The target is a nucleotidyltransferase family protein from Limisphaerales, possibly a single domain of it. The site is a charged surface of helices and adjoining loops, and the binder is a 115-residue nanobody.

Target sequence: MRTCGILLAAGRARRMGQPKLLLPWGHSTVLATVADAFLGAGLDPVLVVVGPGSEALRAALTGRPVRLVENPDPEGEMLRSVRCGLSAAPKDADAFAVSPADLPGLTAELIRGLLTGHERLGGKITVPVWQGRRGHPLIFAAELRAEVLSRFDGVGLRGLLEAHAAEVREWPAPDASPLLDFDTPEDYARGLARWKTARAGGDPR

Starting nanobody: QVQLVESGGALVQPGGSLRLSCAASGFTLSDDVSRWYRQAPGKEREWVAGMAPDSDDTSYEDSVKGRFTISRDDARNTVYLQMNSLKPEDTAVYYCNVEVKRLYWGQGTQVTVSS

Structure prediction before any mutation:
């Protein structure tokens, strides 16, 4: 099974006042950390959807076998970025894994577990859940590509989940990382501190 | 200037067929997603079918699957909706739609399925 990864990196960080995806995370950036998790999980290809003027994001991904895809109008809804990724994806993909890029707690191990869950649970859509809350990445079968490309304006991927509720499978995540995005400097500091604490209980890296 | 012009709406008997056309000007259809919507009297506009830019990838609302086919003629810059096995429930104004930089709609074409 070949799953194409789509990272959504075209959003503006209006409440951060700075490019949040370029913020440090360990020895890397937020963006590169999530891209490395996608790559390490065996997602192929990994597409990173960016807006105009994305030179700094491209530089942050230097040396990584990812493919950048431009959303020329990032001020619209996030579904437009998803569609940019789907339009660039290979025709022979069996599934798509879609996530915003601001979840630096995601790991290759968690995403591999989610991909295995998608195969075993037998649905068309698989979503990680932690303590009753749905998170990211969202995995959906390639047969739904044309529908996502053409339907759900104004509602986004929630509309996909609603339209195919009988085919949605909830995968129990081992931790809260599928839910831990950030929108403010306080969120970032809290997330980073939590991440450092979790790593201190094991290997420093 | 983007323009979408639908045609082909008519009165047909149940079980009949129609082909709707949507001619585009001011942009190239194959660069964007082409969509058909319909609106029956007193109901909300609903999505019917969509076609990805690469023309091999289509999707349909459940009630029309197997009866309706979306297609595109790139040389004519036109998207079609072939409607077979029509039912009274298919009676609606049909709209084509594309998203270039902003959402564009045609003016609609009336389809009536009645004996």
């Amino acid at each position: 099974m070949r799953t194409c990864g789509i990272l959504l990196a075209a959003g503006r960080a209006r409440r951060m006042g700075q490019p949040k995806l370029l913020l440090p995370w360990g020895h890397s950036t937020v963006l590169a950390t999530v891209a490395d998790a996608f790559l390490g999980a065996g997602l192929d290809p990994v597409l990173v959807v960016v807006g105009p003027g994305s030179e700094a994001l491209r530089a942050a991904l230097t040396g990584r076998p990812v493919r950048l895809v431009e959303n020329p109008d990032p001020e619209g809804e996030m579904l437009r970025s998803v569609r940019c990724g789907l339009s660039a994806a290979p025709k022979d993909a069996d599934a798509f894994a879609v996530s915003p890029a601001d979840l630096p707690g995601l790991t290759a191990e968690l995403i591999r577990g989610l991909l295995t869950g998608h195969e075993r649970l037998g649905g068309k859509i698989t979503v990680p859940v932690w303590q009753g809350r749905r998170g990211h990445p969202l995995i959906f079968a390639a047969e739904l590509r044309a529908e996502v490309l053409s339907r759900f304006d104004g509602v986004g991927l929630r509309g996909l989940l609603e339209a195919h509720a009988a085919e949605v499978r909830e995968w129990p995540a081992p931790d809260a990382s599928p839910l831990l995005d950030f929108d403010t400097p306080e969120d970032y500091a809290r997330g980073l501190a939590r991440w450092k604490t979790a790593r201190a209980g094991g290997d420093p890296r | 200037q983007v323009q979408l012009v639908e045609s082909g709406g008519a009165l047909v008997q149940p079980g009949g067929s129609l082909r709707l056309s949507c001619a585009a000007s001011g942009f190239t259809l194959s660069d964007d997603v082409s969509r058909w919507y319909r609106q029956a009297p007193g109901k909300e506009r609903e999505w019917v079918a969509g076609m990805a830019p690469d023309s091999d990838d289509t999707s349909y609302e459940d009630s029309v699957k197997g009866r309706f086919t979306i297609s595109r003629d790139d040389a004519r810059n036109t998207v079609y909706l072939q409607m077979n096995s029509l039912k009274p429930e298919d009676t609606a104004v049909y709209y084509c739609n594309v998203e270039v930089k902003r959402l564009y709609w045609g003016q609609g074409t009336q389809v009536t399925v009645s004996s």

All structures and binding effects here come from computation, not experiment. Numbering runs sequentially along each chain, not by an antibody scheme. Each round mutates the template, meaning the best design so far.

Round 1 tries Asp57→Ile + Glu99→Gln. The binder's Asp57, in CDR2, forms a salt bridge with target Arg145. Glu99, in CDR3, pairs with target Arg80 and Arg83 but sits near the like-charged Asp153. The combination appears to disfavor predicted binding strongly. No reliable pose emerges, perhaps because both loops give up an acid facing arginine.

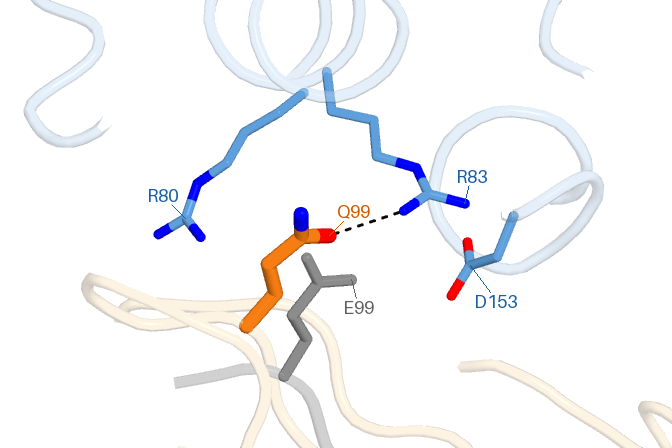
Glu99→Gln beside target Arg80, Arg83 and Asp153, with the old side chain gray, the new one orange and target residues blue. Dashes in these pictures mark polar contacts in a single prediction; some don't hold up in repeat predictions, and the text doesn't count them.

Round 2 makes Asp57→Ile + Ser59→Ile, replacing the partner of target Arg145 and a CDR2 serine that rests against target Ala146 and Glu147. This variant is predicted to bind far worse than the template. Its placement is uncertain. Isoleucine cannot pair with arginine and may crowd the serine's space, but the effects cannot be separated.

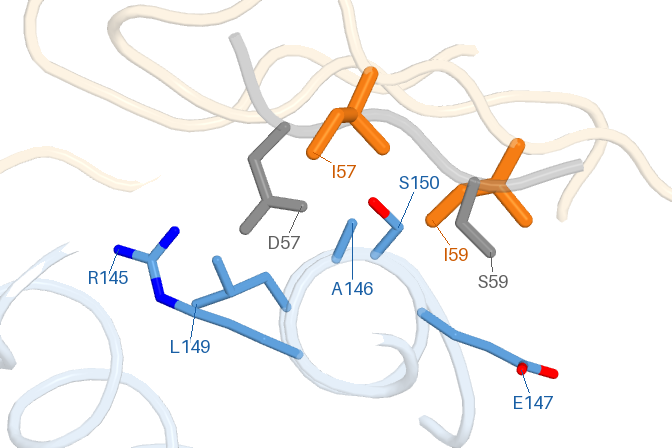
Asp57→Ile + Ser59→Ile near target Arg145, Ala146 and Glu147.

Round 3 stays in CDR2 with Asp54→Glu + Asp56→Gly. Asp54 also forms a salt bridge with target Arg145, while Asp56 has no persistent contact. Checked in silico, this looks like a major downgrade, with no dependable binding geometry. Glutamate keeps the charge, so its extra length or the flexibility of glycine may be responsible.

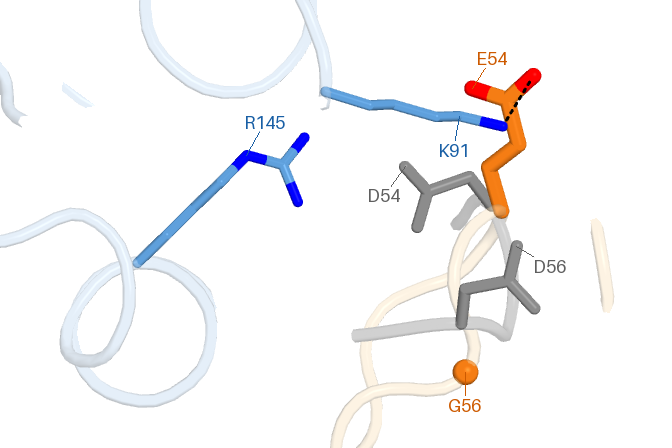
Asp54→Glu + Asp56→Gly with target Lys91 and Arg145.

Round 4 introduces Gly50→Arg + Ser59→Arg. In CDR2, Gly50 only grazes target Ser150, and Ser59 lies against target Ala146 and Glu147. The modelled association is much weaker than the template's, and the nanobody finds no clear position. Long cationic side chains probably fit poorly where such small residues approach the helix, even with Glu147 nearby.

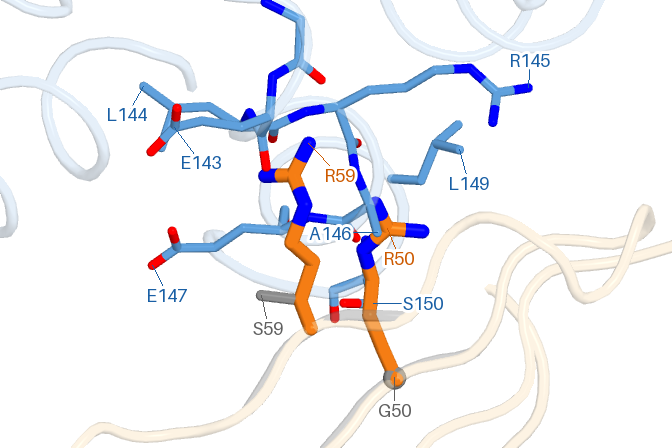
Gly50→Arg + Ser59→Arg overlaid on the template's pose, beside target Ala146, Glu147 and Ser150.

Round 5 combines Asp57→Ile + Glu99→Asn, again changing the acids that meet target Arg145 and target Arg80 and Arg83. The variant is expected to associate far less readily than the template. Its pose is unresolved. Isoleucine at 57 is shared with rounds 1 and 2, which makes it a suspect, though it is never tested alone.

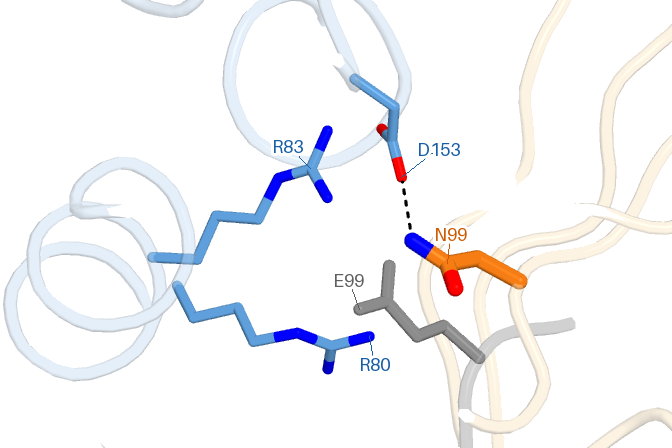
Glu99→Asn with target Arg80, Arg83 and Asp153.

Round 6 tests Val33→Thr + Glu99→Tyr. Val33, in CDR1, contacts target Leu149 and Ser150, and Glu99 holds its salt bridges close to target Asp153. The predicted effect is to improve binding, and this variant becomes the template.

Thr33 keeps valine's contacts, while Tyr99 hydrogen-bonds to target Asp73 and lies against Arg80. The binder's framework Trp47 gains contact with target Ser150, and the backbone of its Asp54 hydrogen-bonds to target Lys91. The salt bridges from 99 are evidently dispensable. Tyrosine may compensate by offering a ring to the arginine and removing repulsion from Asp153, although Thr33 could share the credit.

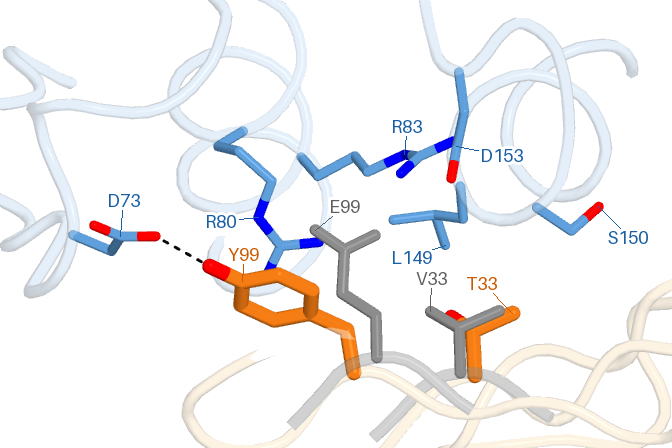
Val33→Thr + Glu99→Tyr among target Asp73, Arg80, Leu149 and Ser150.

Round 7 makes Arg35→Lys + Ser59→Asp. Arg35, in CDR1, rests on target Ser150, hydrogen-bonds to its backbone and forms a salt bridge with Asp153, despite the nearby Arg83. Ser59 now hydrogen-bonds to Ser150 as well as touching Ala146 and Glu147. Together, the mutations appear to disfavor computed binding heavily, leaving no trustworthy pose. Lysine may not reproduce arginine's hydrogen bonding, and Asp59 would bring a negative charge next to target Glu147.

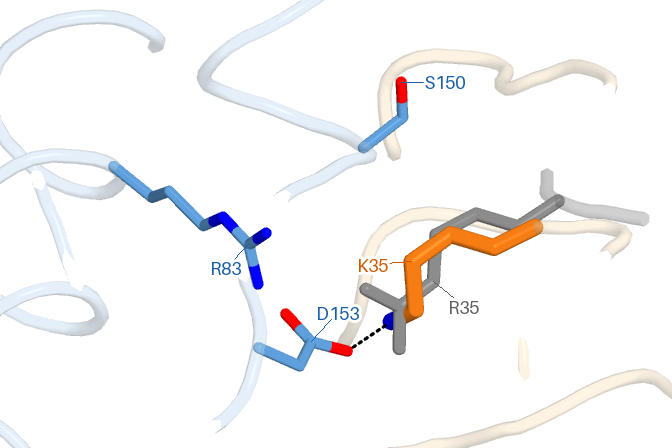
Arg35→Lys with target Arg83, Ser150 and Asp153.

Round 8 tries Thr33→Glu + Gly50→Thr. Thr33 sits against target Leu149 and Ser150, and Gly50 just brushes Ser150. The variant probably binds far worse, according to the prediction, which cannot place it with confidence. A charge beside leucine and added bulk at the glycine are both plausible causes.

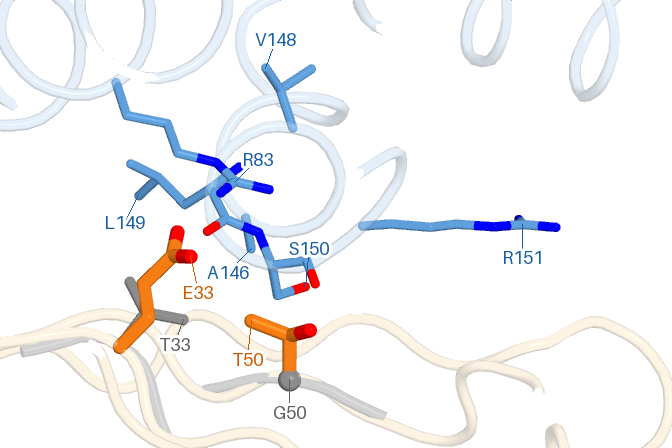
Thr33→Glu + Gly50→Thr superimposed on the template's pose, near target Leu149 and Ser150.

Round 9 pairs Ser59→Tyr + Leu103→Arg. Ser59 meets target Ala146, Glu147 and Ser150, whereas Leu103, in CDR3, makes only marginal contact with target Asp153. In silico, this looks like a severe downgrade, and no settled complex results. Tyrosine may be too large for position 59, and Arg103 would add positive charge to a site already rich in arginine.

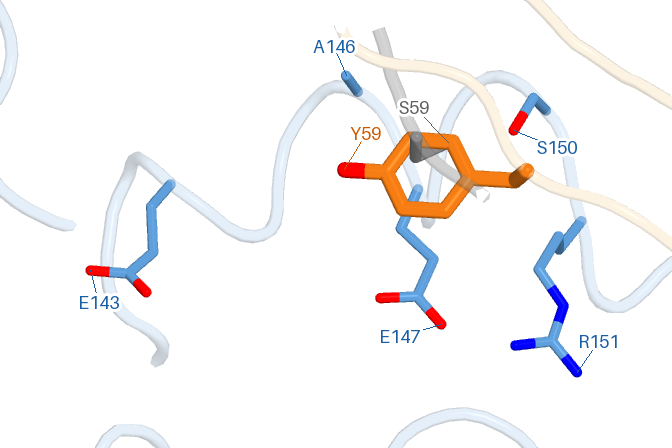
Ser59→Tyr beside target Ala146, Glu147 and Ser150.

Round 10 makes Asp57→Ser + Tyr99→Glu, changing the partner of target Arg145 and the tyrosine that engages target Asp73 and Arg80. Predicted binding is weaker than in the template, though the complex holds together. Ser57 scarcely reaches target Arg145 and Ala146. Glu99 recovers its original salt bridges along with its proximity to Asp153, and the binder's Asp54 loses its backbone bond to target Lys91. An acid at 57 is therefore not required for a pose, but either mutation could account for the decline.

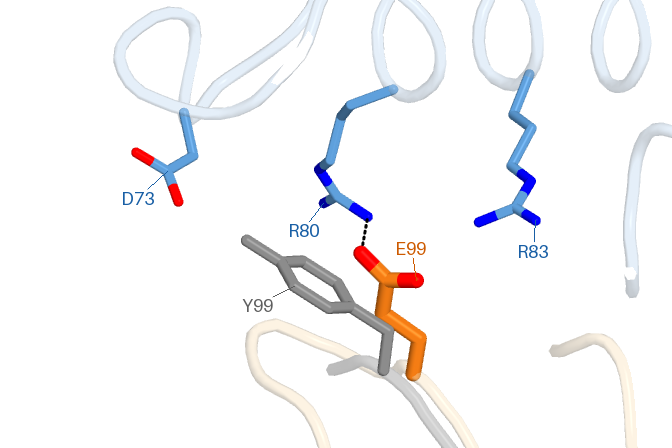
Tyr99→Glu with target Asp73, Arg80 and Arg83.

Round 11 tests Asp57→Glu + Leu103→Asp. Asp57 is paired with target Arg145, and Leu103 lies at the fringe of target Asp153. This variant is expected to associate more readily, and it takes over as the template.

Glu57 keeps the salt bridge and also lies against Arg145, suggesting that the longer side chain fits better. Asp103 comes near the like-charged Asp153, which does not explain an improvement. The mutations are carried forward together, with their separate contributions unknown.

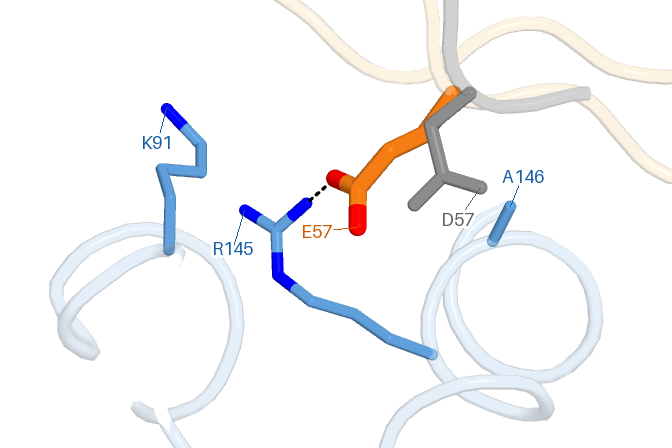
Asp57→Glu with target Lys91, Arg145 and Ala146.

Round 12 changes only Arg35→Asn, at the residue linking target Ser150 and Asp153. The modelled effect is to reduce binding sharply, with no credible pose remaining. This isolates the importance of Arg35. Asparagine is shorter and neutral, so it presumably cannot span the same partners.

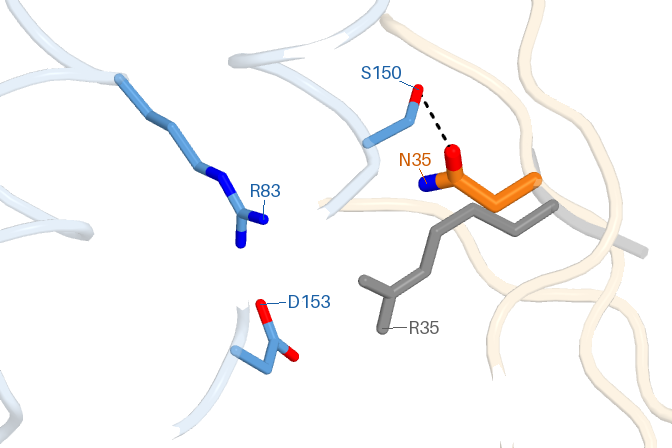
Arg35→Asn facing target Arg83, Ser150 and Asp153.

Round 13 combines Thr33→Ile + Arg35→His. In this template Thr33 contacts target Ser150, and Arg35 engages both Ser150 and Asp153. The pair appears strongly unfavorable for predicted binding, and the docking is indeterminate. Histidine lacks arginine's reach and dependable charge, which could be enough to explain the result, so little is learned about Ile33.

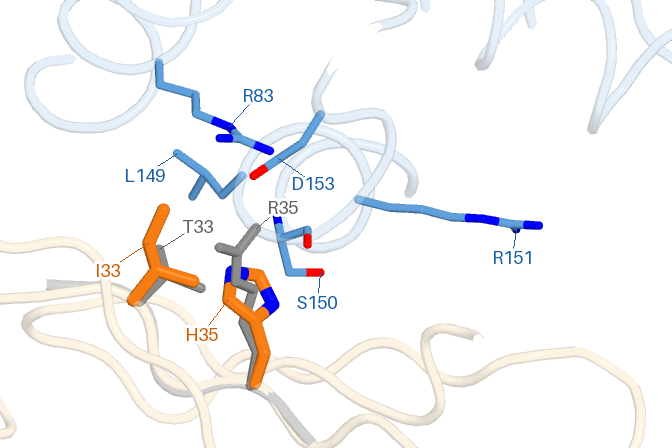
Thr33→Ile + Arg35→His laid over the template's pose, near target Leu149, Ser150 and Asp153.

Round 14 makes Thr33→Val + Glu57→Val, altering the threonine against target Ser150 and the glutamate that lies along and pairs with target Arg145. The variant is predicted to bind much worse, and it adopts no convincing pose. Val33 is compatible with the starting complex, so suspicion falls mainly on Val57. Like isoleucine, it presents a branched hydrophobic group to a charged partner.

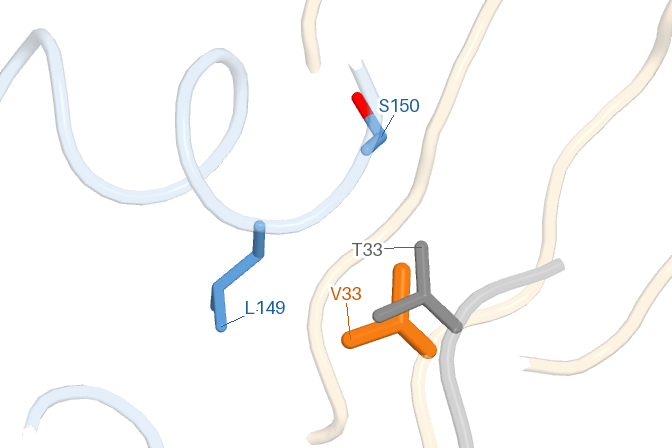
Thr33→Val with target Leu149 and Ser150.

Round 15 tries Arg35→Tyr alone, again replacing the contact with target Ser150 and Asp153. Checked computationally, it looks like a large downgrade, without a well-defined complex. Tyrosine has size and a hydrogen-bond donor but no positive charge. Alongside the lysine, asparagine and histidine variants, this suggests that the position needs the charge and geometry of arginine together.

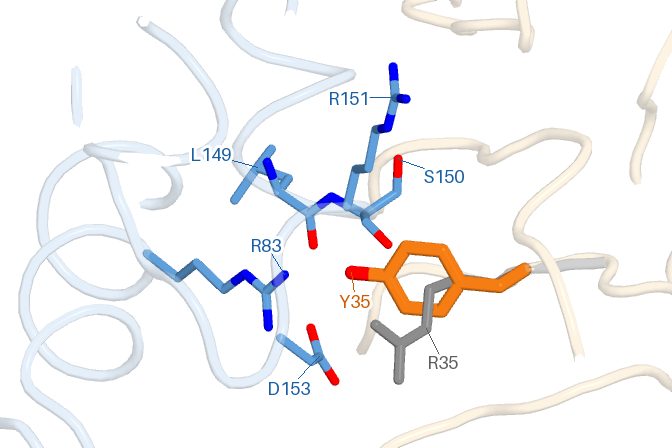
Arg35→Tyr placed on the template's pose, beside target Arg83, Ser150 and Asp153.

Round 16 is the single mutation Lys101→Arg in CDR3, where lysine makes only glancing contact with target Asp73 and Arg80. The computed interaction is stronger than the template's, and the mutation is kept.

Arg101 rests against target Pro72 and hydrogen-bonds to its backbone. Since the charge is unchanged, the broader guanidinium group probably supplies the benefit. Elsewhere, the binder's Ser59 regains its hydrogen bond to target Ser150, while Tyr99 loses one to target Arg80 and Arg35 comes close to that same arginine.

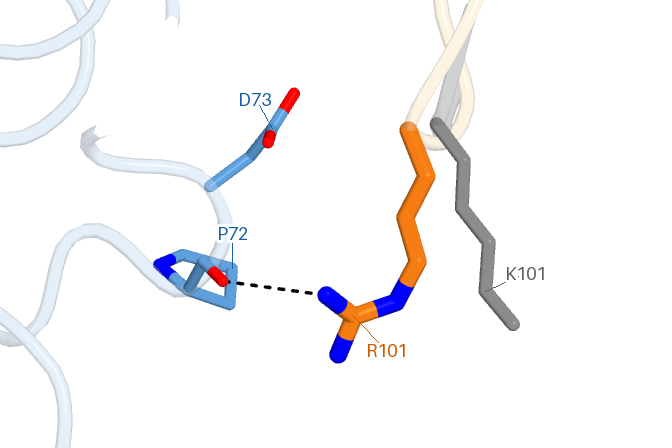
Lys101→Arg beside target Pro72 and Asp73.

Round 17 makes Asp31→Lys + Asp32→Tyr, at CDR1 positions with no lasting target contact. The variant is predicted to associate more readily and becomes the template. Neither new residue makes a steady contact, and the binder's Ser59 loses its hydrogen bond to target Ser150. The contacts do not explain the gain, though a change in loop shape or overall charge is possible.

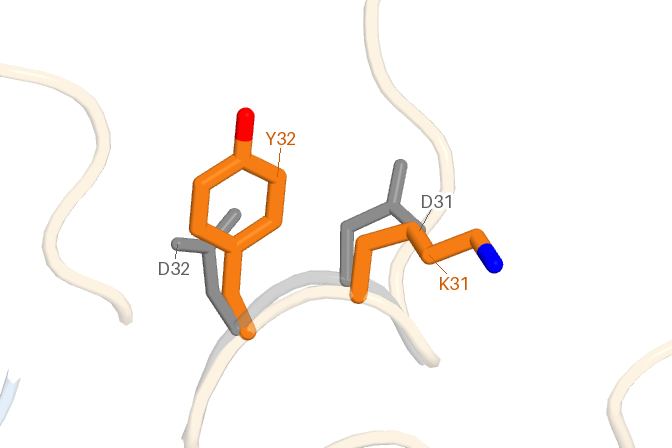
Asp31→Lys + Asp32→Tyr, with no target residue close enough to be drawn.

Round 18 tests Ser59→Tyr + Tyr99→Lys. Ser59 sits against target Ala146 and Glu147, while Tyr99 hydrogen-bonds to target Asp73 and leans on Arg80. The expected effect is to reduce binding greatly, and the pose becomes unreliable. Tyrosine again may crowd the helix, and lysine would put a positive charge beside Arg80.

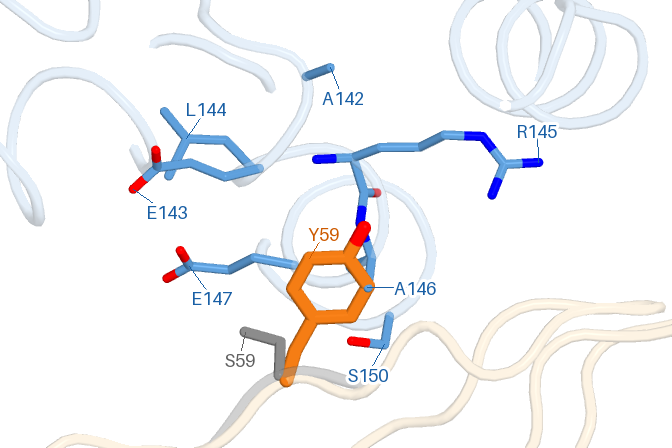
Ser59→Tyr overlaid on the template's pose, near target Ala146, Glu147 and Ser150.

The best design overall is the round 17 template, carrying Asp31→Lys + Asp32→Tyr + Val33→Thr + Asp57→Glu + Glu99→Tyr + Lys101→Arg + Leu103→Asp. It is predicted to bind far better than the start, with a confidently modelled interface. In this complex the binder's Asp103 forms a salt bridge with target Arg80, though it remains near Asp153.

Final nanobody: QVQLVESGGALVQPGGSLRLSCAASGFTLSKYTSRWYRQAPGKEREWVAGMAPDSDETSYEDSVKGRFTISRDDARNTVYLQMNSLKPEDTAVYYCNVYVRRDYWGQGTQVTVSS

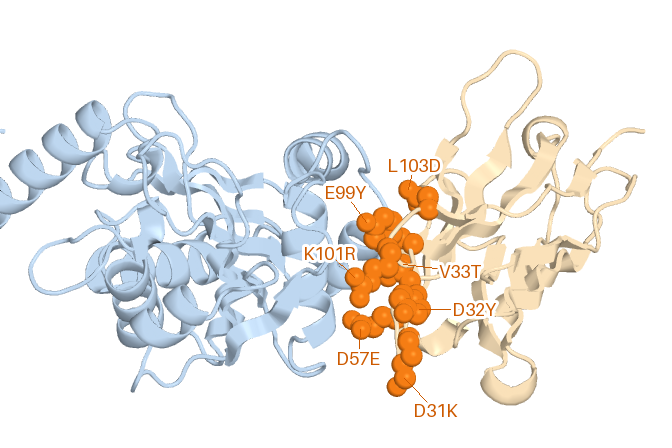
The whole final complex, with the target pale blue, the binder pale orange and side chains that differ from the start as orange spheres.

The predictions favor a binder centered on target Ser150 and Asp153, with Arg35 linking them and Trp47 hydrogen-bonding to Ser150 and lying against Arg151. Every replacement tried for Arg35 loses the pose, even when made alone. Around this core they favor small residues: threonine at 33 against target Leu149 and Ser150, glycine at 50, and serine at 59 against target Ala146 and Glu147. Bulk or charge at these positions is best avoided, although that evidence comes entirely from paired mutations.

On one flank, target Arg145 appears to prefer an acid at binder position 57, with glutamate in the best design, while every variant with isoleucine or valine there fares badly. On the other, the predictions favor Tyr99 meeting target Asp73 and Arg80, and Arg101 reaching target Pro72, the only gain traced to a single mutation. Asp103, Lys31 and Tyr32 are reasonable to keep, but their individual value is unresolved.